Biochemist: Which surface does this 85-residue minibinder cover on its target, a helix-turn-helix domain-containing protein from an unclassified Methylobacterium?

The target sequence is: MHSTPCCLIPFDRREGLSLAQAAKIAGKSVDTVRLWCLNHDIGRRVGGGSWVVSRVALTMFLDDDRHALNAYLSGSRSEQDVAPYFHRLGLDSLLRDWARSA

The starting binder is: SLKAEIQRRLEESRAQLREYHRLAEAGRLSQRLKEDIEGLQRAAHRFAGYVARPGVDLANAHPVLLGIEHDMAELRKAVERELAQ

Predicted starting complex, target first:
Amino acid sequence: MHSTPCCLIPFDRREGLSLAQAAKIAGKSVDTVRLWCLNHDIGRRVGGGSWVVSRVALTMFLDDDRHALNAYLSGSRSEQDVAPYFHRLGLDSLLRDWARSA
Amino acid sequence: SLKAEIQRRLEESRAQLREYHRLAEAGRLSQRLKEDIEGLQRAAHRFAGYVARPGVDLANAHPVLLGIEHDMAELRKAVERELAQ
């Protein structure tokens, strides 16, 4: 139930949202978004137990793109099912940074 | 090969996580740390399946391995602190 797959791994705050920020984007309550993190792995607890939601996973979830979300949660970042979400959200720098960190 | 190297390093992390999990099961670590160990075990397990796929983009996979190794390093510090108490 808790903290499965590769959500926010590697962690980078440019990808992260608070529950409140994610709720505003989704047009939902904070409690609803918290349940999405628990049930659909779009966020995880990081440092001190605070929830952080992935902007990328949230967008995939709201688009109902289960294939992309599953790929992201398995560790895909720059592959064609996932990379377009990073581009759409203005997160190309993360993809470039990760390609260089080898 | 790069695939074999990623898999080897991932298995080192998974082996260490099994050891930490044994300590947690024996009551030597807090419930919060046990949950952190189990979470990283699940992430490493799922990622192992991804890396095993034919045609996986290994340049894409390498940063995620580094992220898991970073999280392992933070976990190790927490385990050492609890065992020292």

Structural biologist: It covers the target's N-terminal loop around Thr4 and Pro5, the stretch from Asn70 to Glu79, and the C-terminal end around Trp98, mainly using its second and third helices. Binder Asp71 also forms a salt bridge with target Arg44. All structures and binding effects here are computed, not measured, and may be mistaken.

Biochemist: Each round builds on the best design so far, the parent sequence. Assume Ile68→Gln is introduced. Is binding predicted to drop?

Structural biologist: Yes, it's predicted to drop. Ile68, on helix 3, grazes target Ile9, and with glutamine the binder cannot be placed reliably. A polar amide may be unwelcome in this hydrophobic spot, so isoleucine stays.

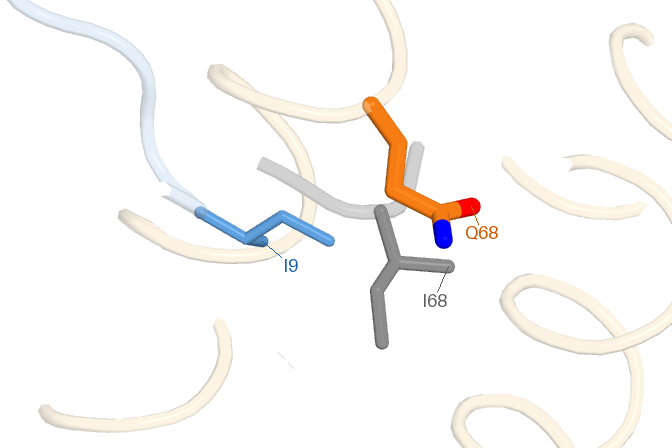
Ile68→Gln near target Ile9, with the old side chain gray, the new one orange and target residues blue. These views use one predicted model apiece and draw its polar contacts as dashes; the text goes by what most predictions agree on, which may be fewer bonds.

Biochemist: Where does the Arg42→Ser variant land relative to the parent sequence?

Structural biologist: Above it in predicted binding, so serine is carried forward. On helix 2, arginine rests against target Thr4. Serine touches both Ser3 and Thr4, hydrogen bonding to the former and to the backbone of the latter. Binder Ala43 also gains a backbone hydrogen bond with Thr4, though binder Asn60 loses bonds elsewhere. A smaller residue probably lets the target's loop settle closer.

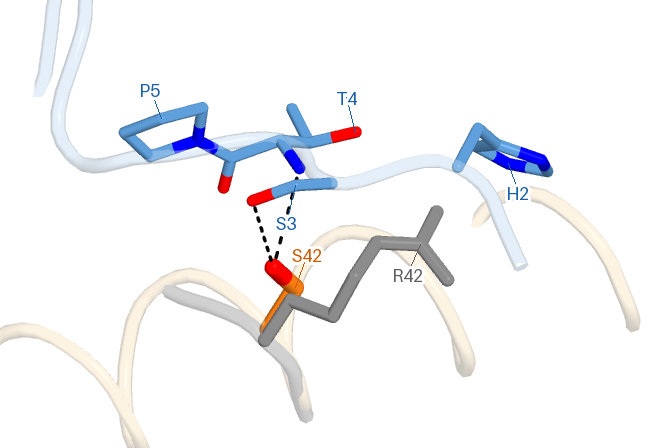
Arg42→Ser beside target His2, Ser3, Thr4 and Pro5.

Biochemist: Could Asp36→Ser give the binder a tighter hold?

Structural biologist: No, a looser hold is predicted, and aspartate stays. Neither residue at this helix 2 position touches the target consistently. Packing against target Thr4, Cys6 and Gly75 is lost elsewhere, so the effect may be indirect.

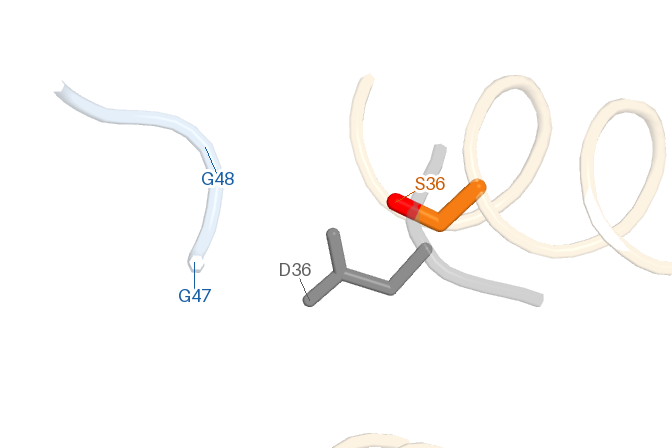
Asp36→Ser with target Gly47 and Gly48.

Biochemist: Assume Pro63→Ile is introduced. Is binding predicted to drop?

Structural biologist: No, it's predicted to rise greatly, and isoleucine joins the parent sequence. Proline, early in helix 3, lies against target Trp98. Isoleucine reaches target Pro10 as well, spanning residues from both ends of that chain. The larger hydrophobic side chain plausibly fills this patch more completely.

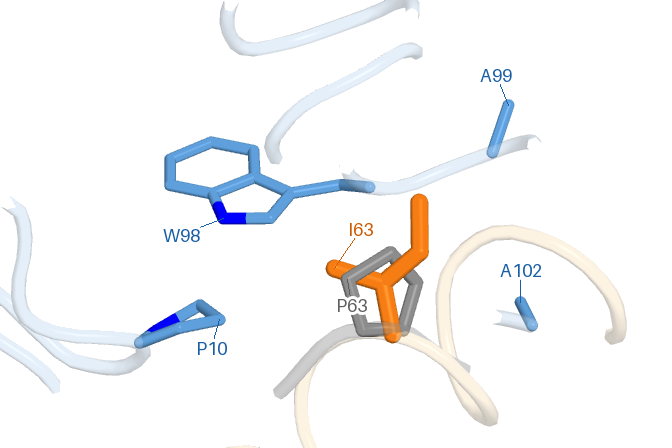
Pro63→Ile among target Pro10, Trp98, Ala99 and Ala102.

Biochemist: Where does Phe47→Lys land against that parent sequence?

Structural biologist: Far below it in the predictions, so phenylalanine remains. From helix 2, the ring only brushes target Cys6, Ser74 and Gly75, yet the lysine variant has no dependable bound arrangement. Burying a charge where a nonpolar ring sat could disturb either the interface or the binder's own packing.

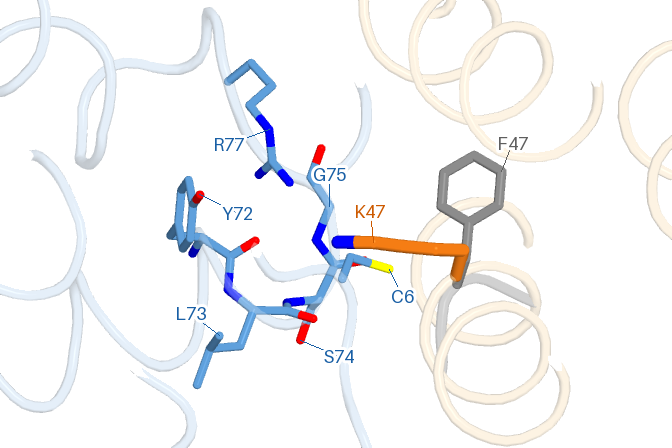
Phe47→Lys laid onto the earlier design's pose, near target Cys6, Ser74 and Gly75.

Biochemist: Could Ala43→Glu tighten the hold?

Structural biologist: No, the predicted hold is much looser, and alanine stays. Ala43, on helix 2, nestles against target Pro5 and Cys6 while its backbone bonds to that of Thr4. With glutamate the complex becomes uncertain. Such a close approach probably leaves no room for a long side chain.

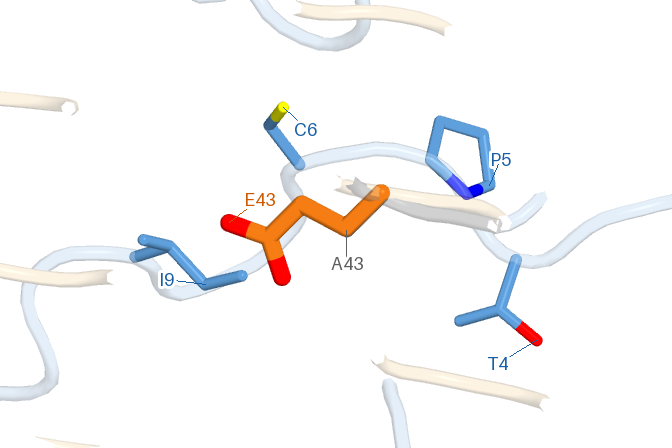
Ala43→Glu laid onto the earlier design's pose, beside target Thr4, Pro5, Cys6 and Ile9.

Biochemist: Suppose this round introduces Ala44→Ser. Is binding expected to drop?

Structural biologist: Yes, it's expected to drop, leaving the parent sequence unchanged. Neither residue makes a lasting target contact from this helix 2 site, so the contacts don't explain it. Serine's weaker preference for helices is one possibility.

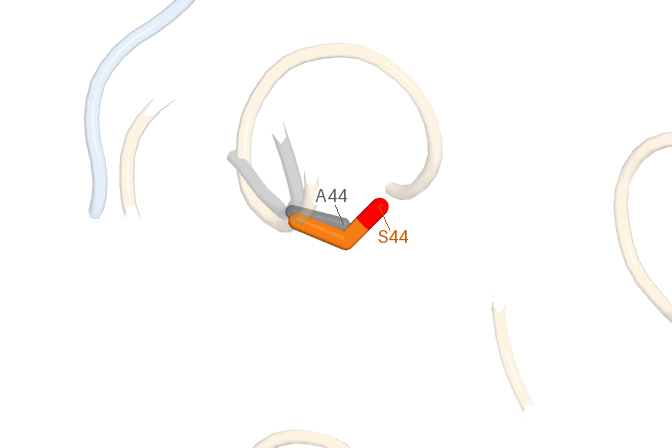
Ala44→Ser, with no target residue close enough to be drawn.

Biochemist: Where does Arg46→Met land relative to the parent sequence?

Structural biologist: Below it in computed binding, so arginine is kept. From helix 2, Arg46 lies along target Pro5, Leu73 and Ser74 and hydrogen bonds to Asn70 and Ser74. Methionine still touches Pro5 and Ser74, but loses Leu73 and the hydrogen bonds. The site appears to want arginine's polar tip as well as its length.

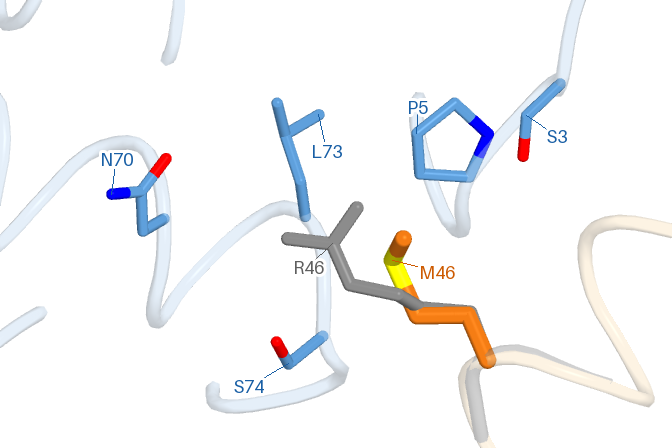
Arg46→Met with target Pro5, Asn70, Leu73 and Ser74.

Biochemist: Could Leu40→Phe give a firmer grip on the target?

Structural biologist: No, a far weaker grip is predicted, and leucine stays. Leu40, on helix 2, just reaches target Ile9. Phenylalanine finds no consistent target contact, and binder Ala43 loses its packing against target Cys6. The bulky ring may shift the helix.

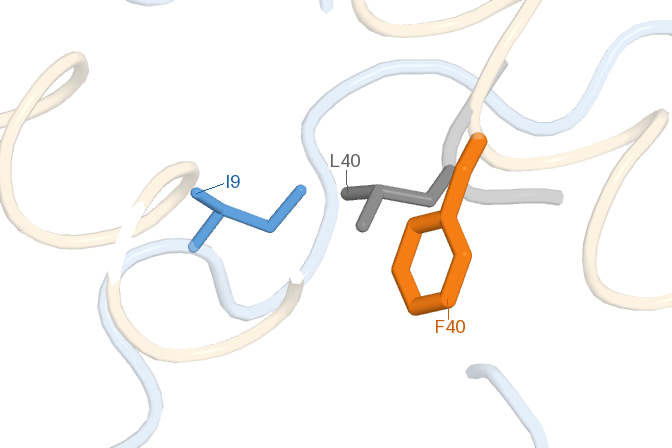
Leu40→Phe near target Ile9.

Biochemist: Assume Ala43→Leu is introduced. Is binding predicted to fall?

Structural biologist: Yes, it's predicted to fall steeply, so alanine is retained. Its snug fit against target Thr4, Pro5 and Cys6 gives way to an uncertain placement of the binder. Since both charged glutamate and hydrophobic leucine do badly, size is the likely problem.

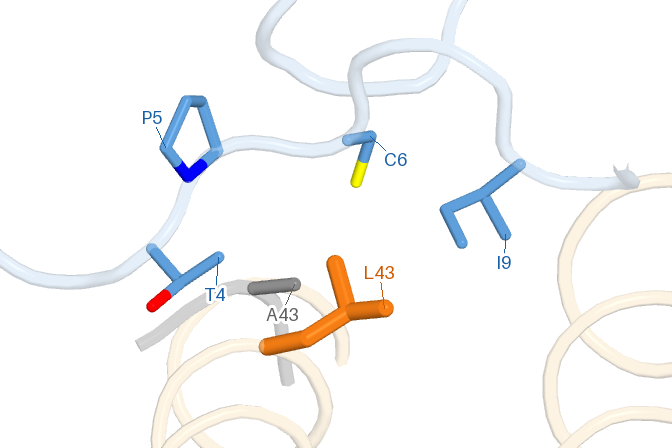
Ala43→Leu beside target Thr4, Pro5, Cys6 and Ile9.

Biochemist: Where does the Gly39→Ser variant land?

Structural biologist: On par with the parent sequence in the predictions, and it isn't adopted. Glycine, on helix 2, skims target Thr4, whereas serine sits against it and forms a hydrogen bond. That bond may merely replace one with water, bringing little net gain.

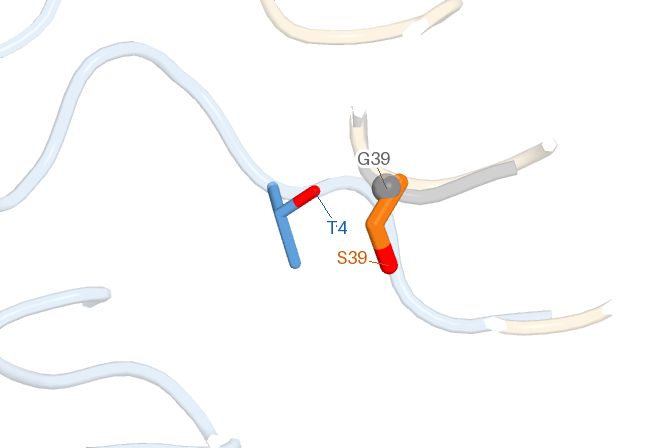
Gly39→Ser next to target Thr4.

Biochemist: Could Gly67→Pro give the binder a tighter hold?

Structural biologist: No, the modelled hold is far looser, so glycine stays. Gly67 makes glancing contact with target Ile9 and Pro10, and the proline variant has no trustworthy docked position. Proline adds bulk and lacks a backbone amide hydrogen, so it probably distorts helix 3.

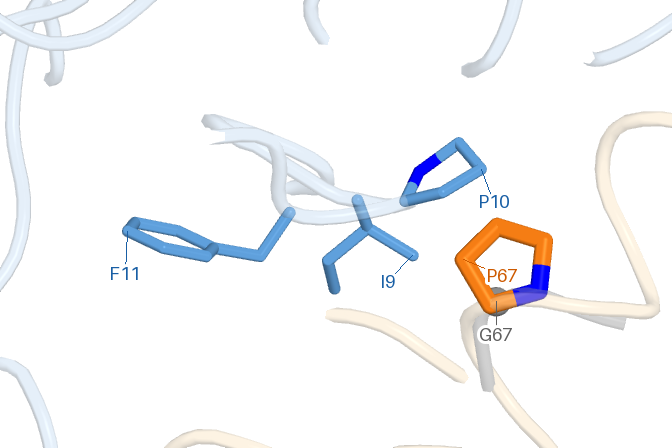
Gly67→Pro laid onto the earlier design's pose, near target Ile9, Pro10 and Phe11.

Biochemist: Assume Arg32→Ile and Ala44→Ser are introduced together. Is binding predicted to drop?

Structural biologist: No, it's predicted to rise, and both helix 2 substitutions are carried forward. Arg32 scarcely meets target Gly48, while isoleucine settles against Gly47. Binder Asp36 now touches target Val46 and hydrogen bonds to the Gly47 backbone. Ser44 still has no stable target contact.

Because Ala44→Ser alone does worse on the same parent sequence, the gain probably comes from Ile32, although that substitution never appears by itself. Relief of charge repulsion could contribute, since Arg32 sits near target Arg45 in the starting design.

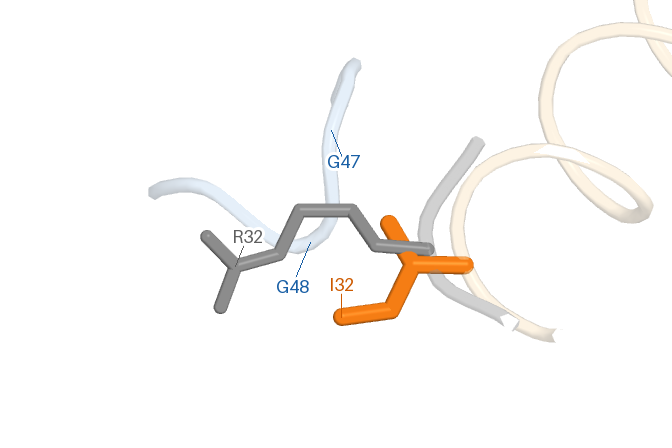
Arg32→Ile with target Gly47 and Gly48.

Biochemist: Where does Tyr50→Phe land relative to this parent sequence?

Structural biologist: Above it in predicted binding, so phenylalanine is adopted. Tyrosine, on helix 2, covers target Ser74, Ser76 and Glu79 and hydrogen bonds to Glu79. Phenylalanine gives up that bond but keeps the packing and adds target Gly75. Meanwhile, binder Arg53 gains a salt bridge with Glu79, and binder Asp57 bonds to target Ser78 and no longer crowds Glu79 with its negative charge. Removing the hydroxyl may free the glutamate for a better partner.

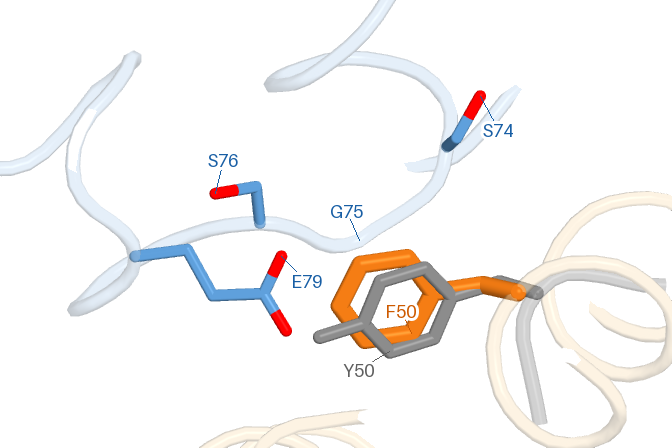
Tyr50→Phe against target Ser74, Gly75, Ser76 and Glu79.

Biochemist: Could Ser42→Asp tighten the hold?

Structural biologist: No, a looser hold is computed, and serine stays. Aspartate touches target Ser3 and Thr4 and keeps the hydrogen bond to the Thr4 backbone, but loses the one to Ser3. Its charge and extra bulk may be awkward so close to the loop.

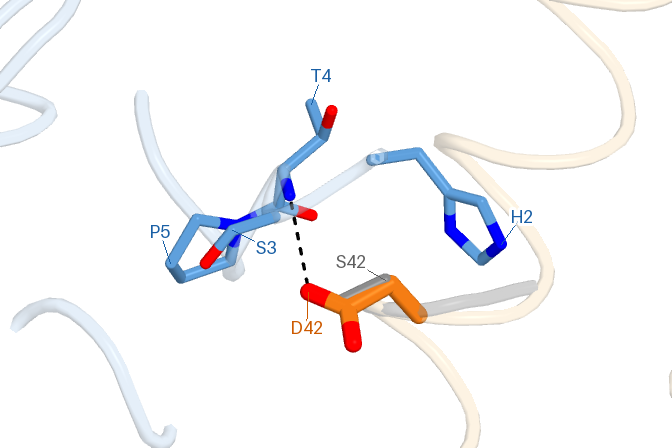
Ser42→Asp beside target His2, Ser3, Thr4 and Pro5.

Biochemist: Suppose Phe50→Tyr and Asn60→Phe come in the same round. Is binding predicted to drop?

Structural biologist: Yes, it's predicted to drop sharply, and neither is kept. Phe50 covers the target loop around Gly75, while Asn60, on helix 3, hydrogen bonds to that loop's backbone at Gly75, Arg77, Ser78 and Glu79, and to the Ser78 side chain. The variant cannot be positioned with confidence. A phenyl ring cannot replace an amide's bonds, which probably matters, but tyrosine is already the less favored residue at 50, and their shares can't be separated.

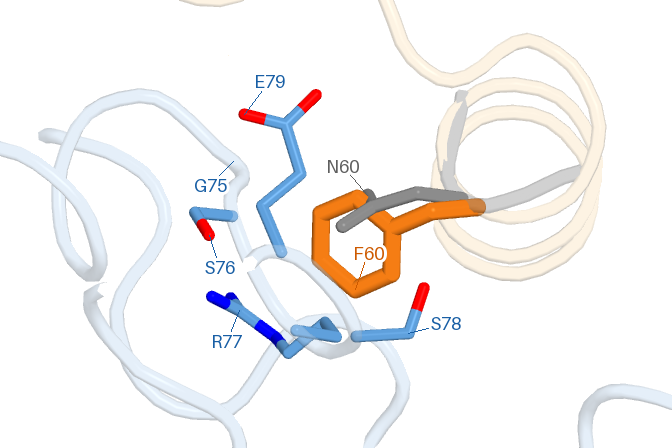
Asn60→Phe laid onto the earlier design's pose, along target Gly75 to Glu79.

Biochemist: Where does Ser42→Gly land relative to the parent sequence?

Structural biologist: About level in predicted binding, so serine remains. Glycine loses the hydrogen bonds to target Ser3 and Thr4 and only grazes Thr4. Those bonds therefore seem dispensable. With arginine and aspartate both doing worse than serine, being small and uncharged may be what counts.

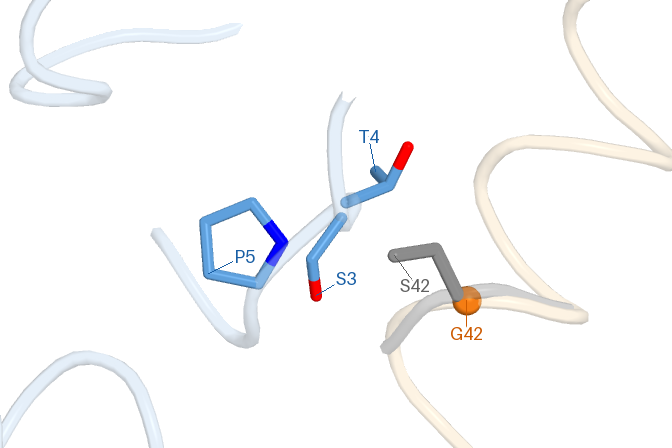
Ser42→Gly beside target Ser3, Thr4 and Pro5.

Biochemist: Could Leu40→Val give the binder a tighter hold?

Structural biologist: No, a much looser hold is predicted, and leucine is kept. Its contact with target Ile9 is faint, yet valine leaves the bound arrangement unresolved. Both a larger and a smaller hydrophobic residue do badly, suggesting that leucine's shape supports the binder's packing, though the target contacts alone don't establish that.

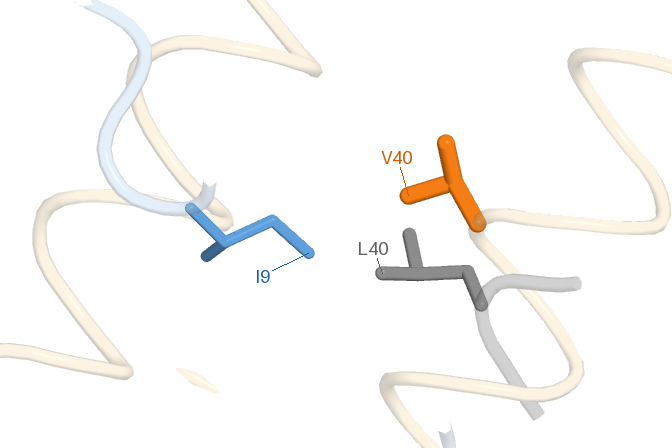
Leu40→Val near target Ile9.

Biochemist: Which design comes out best overall?

Structural biologist: The one carrying Arg32→Ile, Arg42→Ser, Ala44→Ser, Tyr50→Phe and Pro63→Ile. It is predicted to bind far better than the starting design, and its interface is modelled with confidence.

Its sequence is: SLKAEIQRRLEESRAQLREYHRLAEAGRLSQILKEDIEGLQSASHRFAGFVARPGVDLANAHIVLLGIEHDMAELRKAVERELAQ

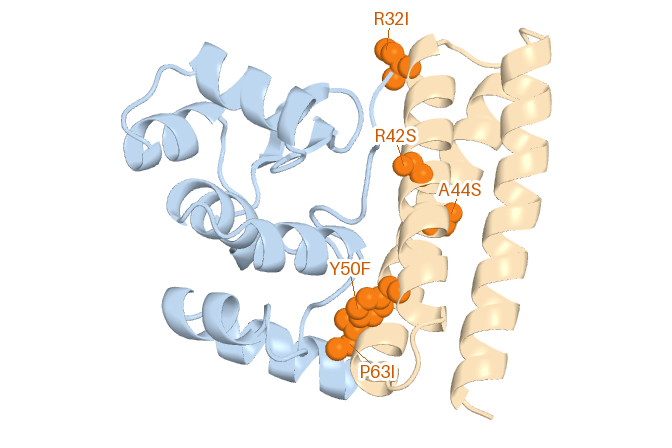
The whole final complex, with the target pale blue, the binder pale orange and the side chains that differ from the start as orange spheres.

Biochemist: So what does this target want from a binder?

Structural biologist: Against the target's N-terminal loop, the predictions favor small, uncharged binder residues: serine or glycine at 42 and alanine at 43. Along target Asn70 to Glu79, they favor hydrogen bonding from binder Arg46 and probably Asn60, with phenylalanine at 50 and binder Arg53 pairing with target Glu79. They also favor isoleucine at 63, spanning target Pro10 and Trp98, and probably at 32, near target Gly47.

They argue against bulk at binder position 43, charge at 42 or 47, and proline at 67, and give no support to serine at 44 on its own. They also favor keeping binder Asp36, Leu40, Phe47 and Ile68, because even a residue with little target contact can be costly to replace.